# Mutating a minibinder against an Aquificota methylase-like protein

The target is an Aquificota protein annotated as "methylase involved in ubiquinone/menaquinone biosynthesis-like".

Target sequence, possibly a single domain: MNQLEVFKSQEADRWFERNRESLKPKDDVIVWLLDTYGLLNEKSSVLEVGASNGYRLARLHEKYACRCVAVEPSQKAVEDGKKSFPFLEFYPTTAEEMDFSEEFDLIIVNSVFHWIDRKNLFKVVANIDKALKEGGALVIGDFQLPVLLKNPYHHVQEEVYTYKQPYKEMFLSSGLYLELASFCYNHDTKEFKEINLANLFCVSLLRKQELYLRQDKVL

Starting minibinder sequence: RRRRRDRRGRDEYAEARFNFYRNGRLVDEFEIYFYRDDDDDDDLANLTVEELLRRIRPLLISMARRA

A model of the two together, with the target as the first chain:
């Protein structure tokens, strides 16, 4: 069973059940960042990939009355989200299988990339990029290390890994994204102290914008 | 509060960066650097991420408004 199927059939629901009591609407660091940059209003369309029960989207809808769309493979999370937050749109699918085109002003991808099978990584990047409007924003929260590490994932029986790498760079190096903000902290303590490769977590805010200059205009 | 002193990365462990653009050009930025061997009395390094962001938000909003 490949890593995508392990996640879809087992871990997505298990992760939701382990964490459900903490999945409530609040002003977390991502919501704070969006407020600070003034990116959203009632005409905005927002996608969260791996949204669980939609708790963050629910907070954004409370604040902005914007269209909020959740992509989440966990049947249990989607079921809870539909009951708790009936004003959200839920798609019970994966980052690998979603199919949106130039629909969203903001896409949030928090704690998703480290789980993606590397064989599907470019497909997920392409799906996210395709779904995002020109001038739209992308939030990536993950273990964004300057080195490439993988760790065996002990919550399942199958041999699967979580991956740490500089995920924002896959977008920035394309010449199609500009970095608006990035901050890193100790994921375990939520502090800026005692950071190491095991706990480094970064939240990055990017804007989709073509950055190429015409060579015949600048040289 | 502190800007990067050494680009080799030996002293720097993490950063927070906020950029502000007007007409596609960078017009302002705010950066905080946290150093592995920094002194332990650094008040900003002892804050949680939420506490730090709350403290600097008025400054960041002011910078965004000027951009």
């Amino acid at each position: 069973m490949n890593q995508l199927e392990v996640f879809k059939s087992q871990e997505a629901d298990r992760w939701f059940e382990r964490n459900r009591e903490s999945l409530k609407p609040k002003d977390d660091v991502i919501v704070w960042l969006l407020d600070t940059y003034g990116l959203l209003n009632e005409k905005s369309s927002v996608l969260e990939v791996g949204a669980s029960n939609g708790y963050r989207l629910a907070r954004l809808h409370e604040k902005y009355a914007c269209r909020c769309v959740a992509v989440e493979p966990s049947q249990k999370a989607v079921e809870d989200g539909k009951k708790s937050f009936p004003f959200l749109e839920f798609y019970p699918t994966t980052a690998e299988e979603m199919d949106f085109s130039e629909e969203f002003d903001l896409i949030i991808v928090n704690s998703v990339f480290h789980w993606i099978d590397r064989k599907n990584l470019f497909k997920v990047v392409a799906n996210i990029d395709k779904a995002l409007k020109e001038g739209g924003a992308l939030v990536i929260g993950d273990f964004q290390l300057p080195v490439l590490l993988k760790n065996p994932y002990h919550h399942v029986q199958e041999e699967v890994y979580t991956y740490k790498q500089p995920y924002k760079e896959m977008f920035l190096s394309s010449g199609l994204y500009l970095e608006l903000a990035s901050f890193c902290y100790n994921h375990d303590t939520k502090e800026f102290k005692e950071i190491n490769l095991a706990n480094l977590f970064c939240v990055s805010l990017l804007r989709k914008q073509e950055l190429y200059l015409r060579q015949d205009k600048v040289l | 509060r502190r800007r990067r002193r050494d680009r080799r990365g030996r002293d720097e462990y993490a950063e927070a960066r906020f950029n502000f653009y007007r007409n596609g050009r960078l017009v302002d930025e705010f950066e905080i650097y946290f150093y592995r061997d920094d002194d332990d009395d650094d008040d900003l390094a002892n804050l949680t991420v939420e506490e730090l962001l709350r403290r600097i938000r008025p400054l960041l909003i002011s910078m965004a408004r000027r951009a």

All structures and binding effects here are computed, not measured, and may be mistaken.

## 1. A45V

Does A45V weaken or strengthen binding to the target? Neither; predicted binding is steady. The binder's loop residue Ala45 only grazes target Phe192 and Lys193. Valine rests more fully against Lys193, apparently to little effect, so the starting design remains the running best.

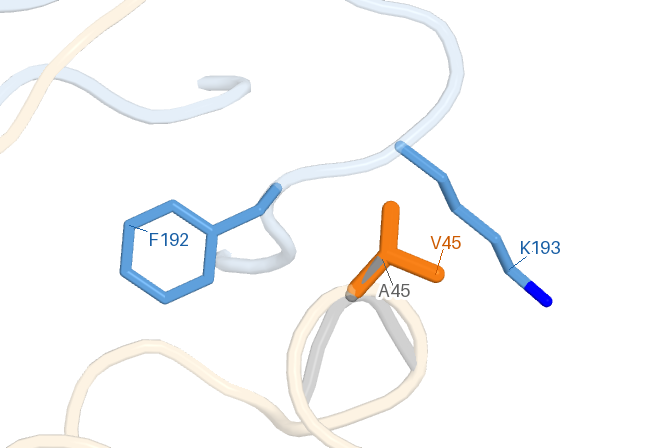
A45V near target Phe192 and Lys193, with the old side chain in gray, the new one in orange and target residues in blue. Each close-up shows one of several predicted models, with close polar atoms joined by dashes; the text goes by what most predictions agree on, which may be fewer bonds.

## 2. F34V

Is binding to the target enhanced by the F34V variant? No, predicted binding is diminished. Phe34, on the binder's second strand, lies against target Phe192. The variant cannot be placed reliably on the target, but valine is plausibly too short to replace that ring-to-ring contact. Phe34 stays.

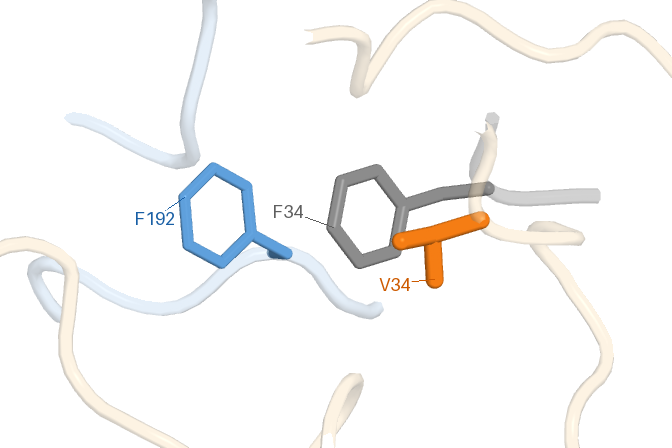
F34V beside target Phe192.

## 3. I61L

Is there any binding benefit from I61L? No benefit and no harm are predicted. Ile61 in the binder's helix touches target Thr36, and so does leucine. The contact seems indifferent to where these equally sized side chains branch. The running best is unchanged.

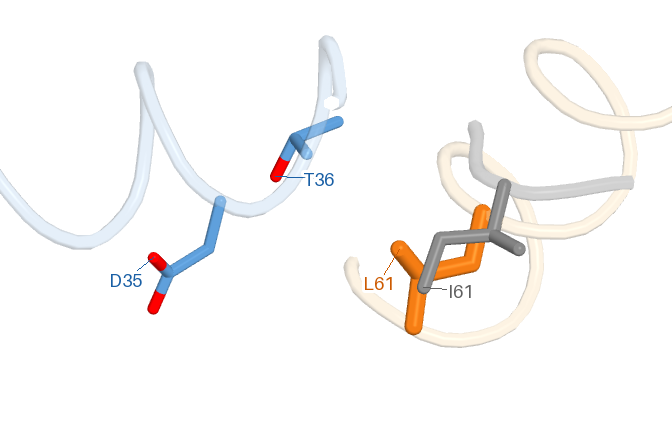
I61L near target Asp35 and Thr36.

## 4. Y21N

Does Y21N weaken or strengthen binding? Neither; it holds steady in the prediction. Tyr21, on the binder's first strand, covers target Leu178 and Leu180, while the smaller, polar asparagine reaches only Leu178. The ring's contact with Leu180 therefore looks dispensable, though the mutation is not adopted.

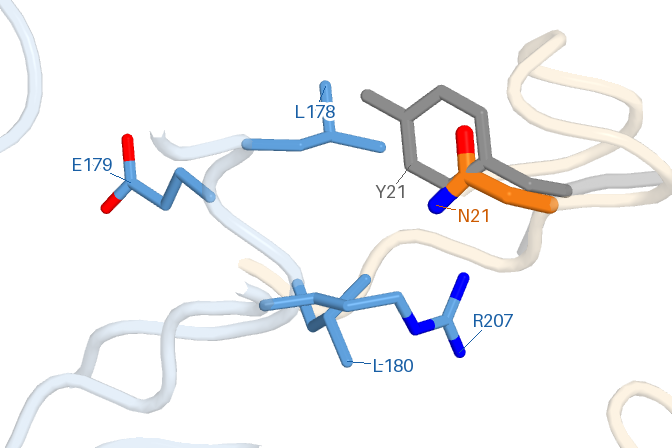
Y21N with target Leu178, Glu179, Leu180 and Arg207.

## 5. F18V and R57N

Is binding enhanced by the variant combining F18V and R57N? No, predicted binding is greatly diminished. The binder's strand residue Phe18 nestles among target Trp32, Leu33, Ala181 and Phe183. Its helix residue Arg57 lies against Trp32 and hydrogen-bonds to target Thr36.

The variant yields no trustworthy bound structure. Shortening either side chain could cost contacts, and the pair cannot show how the blame divides. Both mutations are dropped.

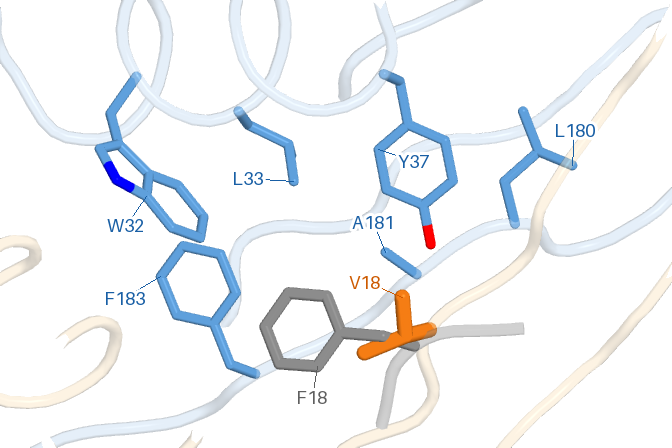
F18V overlaid on the earlier design's pose, among target Trp32, Leu33, Tyr37, Leu180, Ala181 and Phe183.

## 6. E15S

Does E15S bring any binding benefit? The prediction shows neither benefit nor harm. Binder Glu15 pairs with target Cys184 through a backbone hydrogen bond, which serine also makes, probably explaining the tolerance. The backbone of binder Leu53 gains a hydrogen bond to target Trp32, but the running best stands.

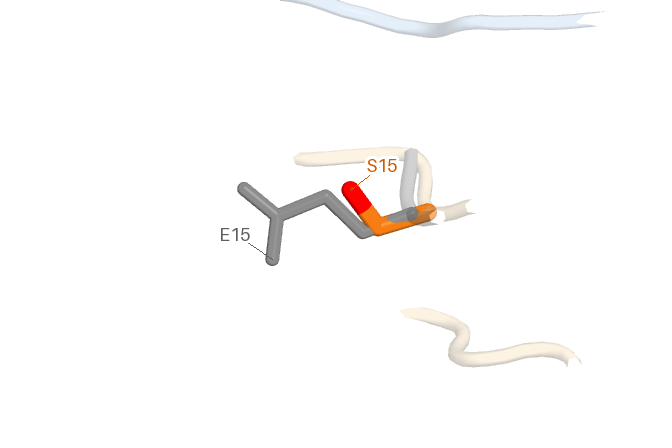
E15S, with no target residue close enough to draw.

## 7. F18R

Does F18R weaken or strengthen binding? It sharply weakens predicted binding and is discarded. Arginine would bring a charge into the hydrophobic pocket that binder Phe18 fills between target Trp32, Leu33, Ala181 and Phe183. Burying an unpaired charge is costly, although without a dependable model of this complex that explanation is an inference.

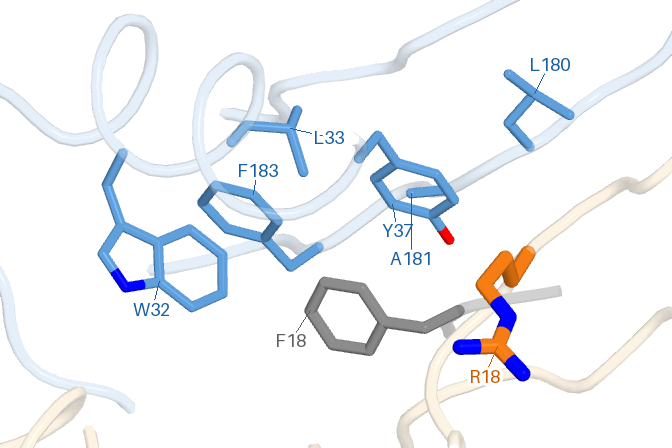
F18R overlaid on the earlier design's pose, among target Trp32, Leu33, Tyr37, Leu180, Ala181 and Phe183.

## 8. A45V and A64L

Is binding enhanced by the variant carrying A45V and A64L? Yes, predicted binding is enhanced, and both mutations enter the running best. Binder Val45 settles against target Phe192 and Lys193, which alanine only brushes. In the binder's helix, Ala64 has no lasting target contact, whereas leucine reaches target Thr36 and Tyr37. Binder Asn19 loses its backbone hydrogen bond to Tyr37.

Since A45V alone changes little in variant 1, the gain probably comes from Leu64 extending the nonpolar contact along the target's helix. Cooperation with Val45 remains possible.

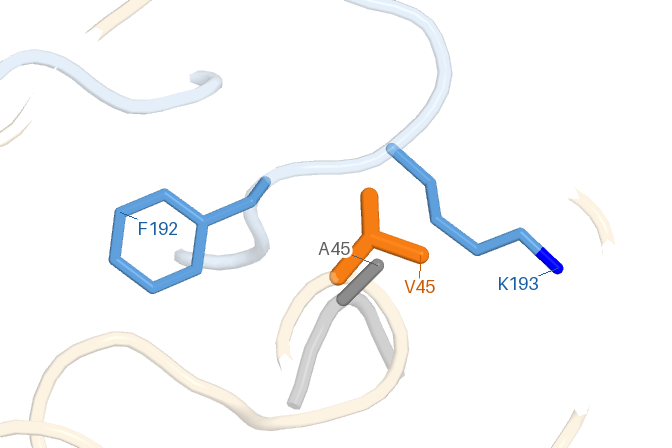
A45V in the double variant, beside target Phe192 and Lys193.

## 9. A16V

Is there any binding benefit from A16V? Yes, a predicted benefit, so Val16 joins the running best. On the binder's first strand, Ala16 touches target Phe183, and valine reaches target Phe192 as well. Its branched, hydrophobic side chain suits a strand and probably fills the space by these rings better.

Elsewhere, binder Ala14 and Ile61 pick up contacts with target Cys184 and Thr36 respectively, while binder Phe18 loses touch with Phe183.

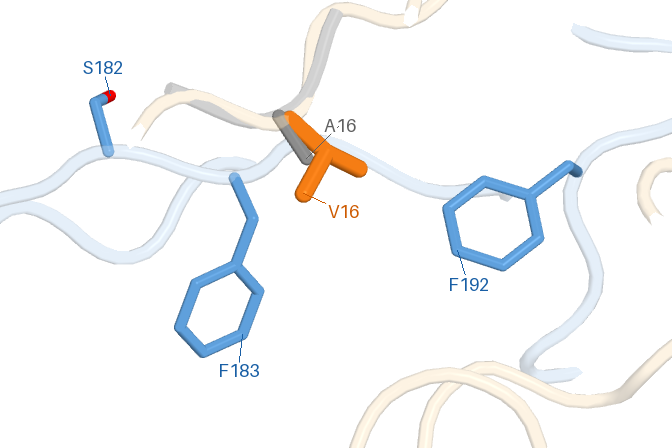
A16V with target Ser182, Phe183 and Phe192.

## 10. N19Y and V49A

Do N19Y and V49A together weaken or strengthen binding? They weaken it severely in the prediction, and neither is kept. On the binder's strand, Tyr19 retains the backbone pairing with target Leu180 and leans on Glu179 and Leu180, but lacks Asn19's hydrogen bond to the Glu179 backbone. In the binder's helix, Val49 fits among target Val29, Phe183, Tyr185, Lys190 and Phe192. Alanine keeps the backbone bond to Lys190 but packs against only Phe183 and Tyr185.

Other contacts shift too: binder Phe18 and Leu60 both leave target Trp32, and Phe18 meets target Leu33 and Phe183 instead. An underfilled pocket is a plausible cause, but neither mutation is tested alone.

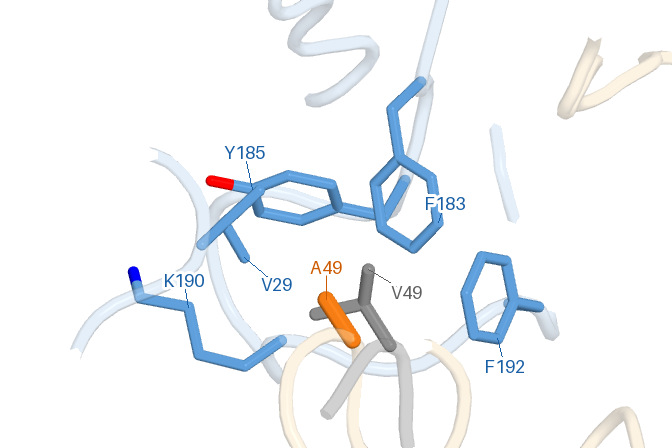
V49A among target Val29, Phe183, Tyr185, Lys190 and Phe192.

## 11. L53P

Is binding enhanced by the L53P variant? No, modelled binding is much diminished, so Leu53 stays. This binder helix residue spans target Val29, Trp32 and Phe183, while proline touches only Trp32. Proline also lacks the backbone NH that a helix uses for hydrogen bonding, so distortion may compound the lost packing. New contacts, such as binder Ile56 against Trp32, evidently do not compensate.

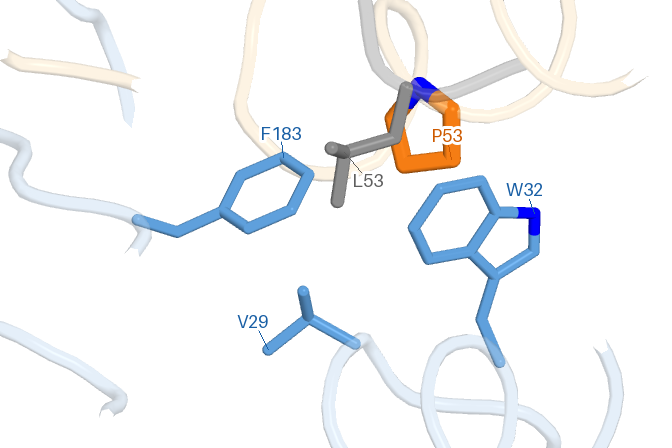
L53P with target Val29, Trp32 and Phe183.

## 12. V49E

Is there any binding benefit from V49E? None. It is a large predicted liability and is rejected. Binder Val49 sits in a mostly nonpolar pocket that includes target Val29, Phe183, Tyr185 and Phe192. No convincing bound arrangement emerges with glutamate, whose charge is probably hard to bury there, even with target Lys190 nearby.

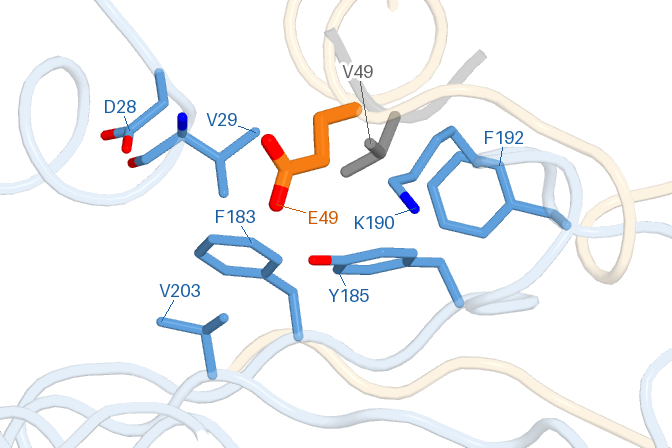
V49E overlaid on the earlier design's pose, with target residues including Val29, Phe183, Tyr185, Lys190 and Phe192.

## 13. E12P

Does E12P weaken or strengthen binding? It strengthens predicted binding and is carried into the running best. The binder's loop residue Glu12 touches target Asn196, whereas proline has no persistent target contact.

The new interactions lie elsewhere. Binder Tyr13 hydrogen-bonds to the backbone of target Phe192 and rests on target Ile195, and binder Arg36 hydrogen-bonds to the Ile195 backbone. Binder Ala14 lets go of target Cys184. Proline restricts the backbone, so it may help indirectly by positioning the start of the strand.

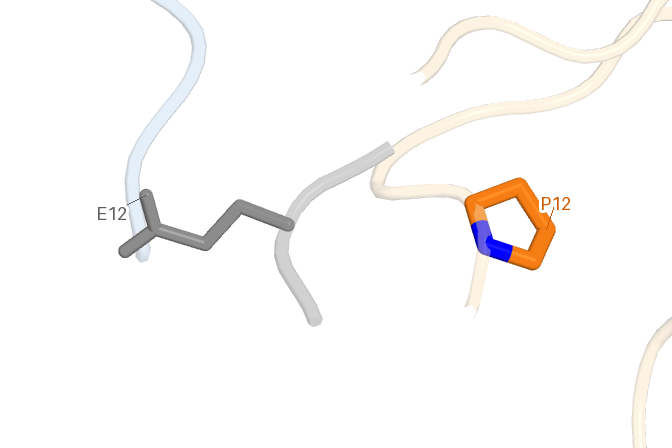
E12P with the old binder overlaid on the new pose and no target residue close enough to draw.

## 14. E15S

Is binding enhanced by E15S in the current running best? No, predicted binding is essentially unaltered, and Glu15 stays. Either residue pairs with the backbone of target Cys184. Binder Arg17 gains a salt bridge with target Glu179 but also approaches the like-charged target Lys168, and these effects may offset each other.

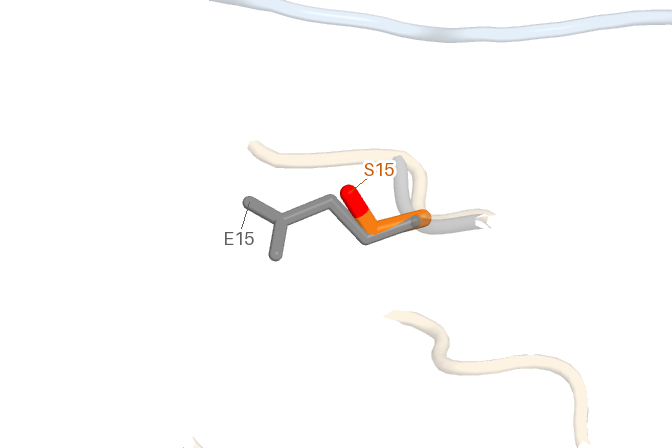
E15S, with no target residue near enough to show.

## 15. R54E

Does R54E offer any binding benefit? Neither benefit nor harm is predicted. Arg54 in the binder's helix only skims target Trp32, while glutamate hydrogen-bonds to it. Binder Leu60 loses its contact with that same tryptophan, so one interaction may simply replace another. The mutation is not kept.

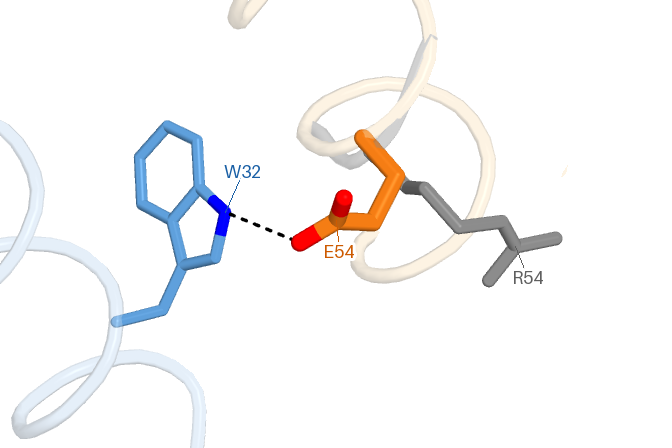
R54E beside target Trp32.

## 16. R7K

Does R7K weaken or strengthen binding? Neither; computed binding is steady. This binder loop position has no consistent target contact with either residue, and the positive charge is conserved, so little change is unsurprising. The running best keeps Arg7.

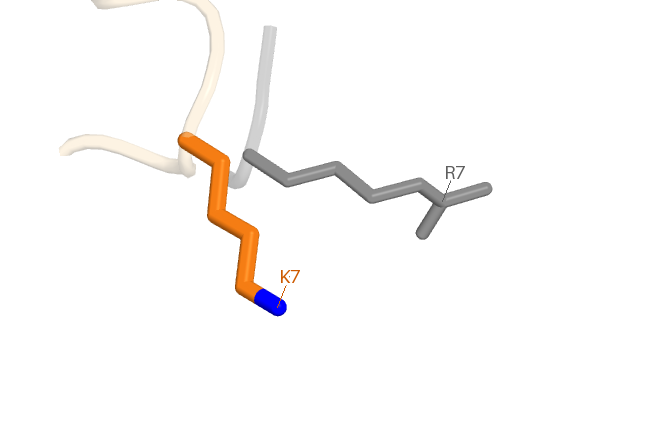
R7K, with no target residue within drawing range.

## 17. E50L

Is binding enhanced by the E50L variant? No, it is essentially unaltered in the prediction, and Glu50 remains. This binder helix residue makes glancing contact with target Val29, and leucine packs against it more fully. The added nonpolar contact may be too peripheral to matter.

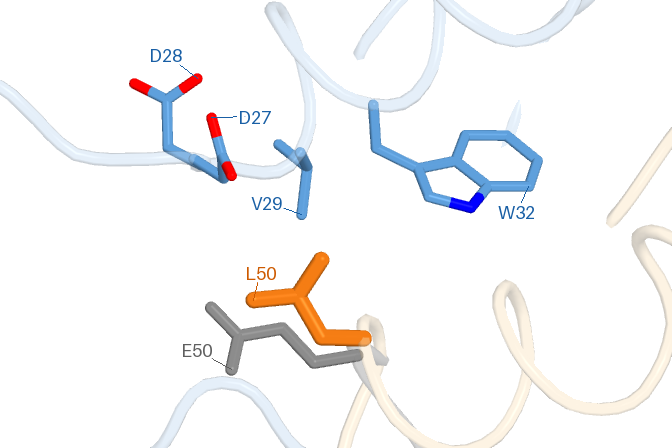
E50L near target Asp27, Asp28, Val29 and Trp32.

## 18. D39I

Is there any binding benefit from D39I? None. It is predicted to be a major liability and is dropped. Neither aspartate nor isoleucine at this binder loop position stays in contact with the target. Binder Tyr21 loses a hydrogen bond to the backbone of target Glu179, but the contacts do not readily explain so large an effect.

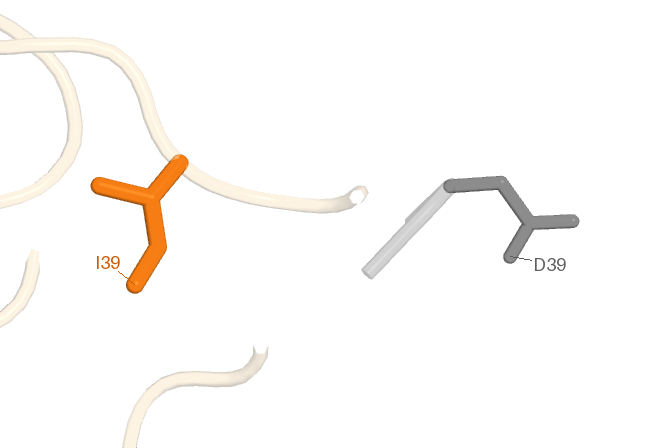
D39I with the old binder overlaid on the new pose and no target residue close enough to draw.

## What this target wants from a binder

The overall best design carries E12P, A16V, A45V and A64L. Its predicted binding is far better than that of the starting design, and its interface is modelled with confidence.

Final sequence: RRRRRDRRGRDPYAEVRFNFYRNGRLVDEFEIYFYRDDDDDDDLVNLTVEELLRRIRPLLISMLRRA

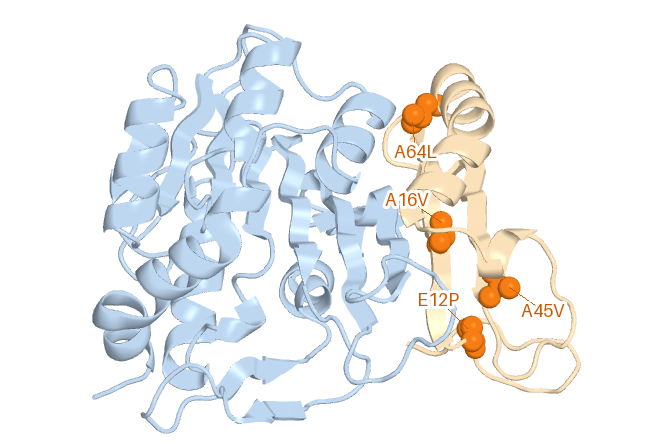
The final complex, with the target in pale blue, the binder in pale orange and side chains that differ from the start as orange spheres.

The predictions favor a binder strand whose backbone at positions 15, 17 and 19 pairs with target Cys184, Ser182 and Leu180. Position 15 accepts either glutamate or serine. The positions in between suit hydrophobic side chains: valine at 16 against target Phe183 and Phe192, and an aromatic ring at 18 against target Trp32, Tyr37 and Ala181. On the second strand, binder Phe34 is preferred to valine beside Phe192.

Along the binder's helix, they favor Val49 and Leu53 filling the nonpolar surface around target Val29 and Phe183, and a leucine at 64 reaching target Thr36 and Tyr37. They also favor proline at binder position 12, perhaps because it helps Tyr13 and Arg36 engage the target's loop.

The changes to avoid are charge at binder position 18 or 49, proline at 53 and isoleucine at 39. Smaller side chains at 18 and 49 are suspect too, though tested only alongside other mutations. Extra contacts from binder positions 45, 50 and 54 bring no predicted gain on their own.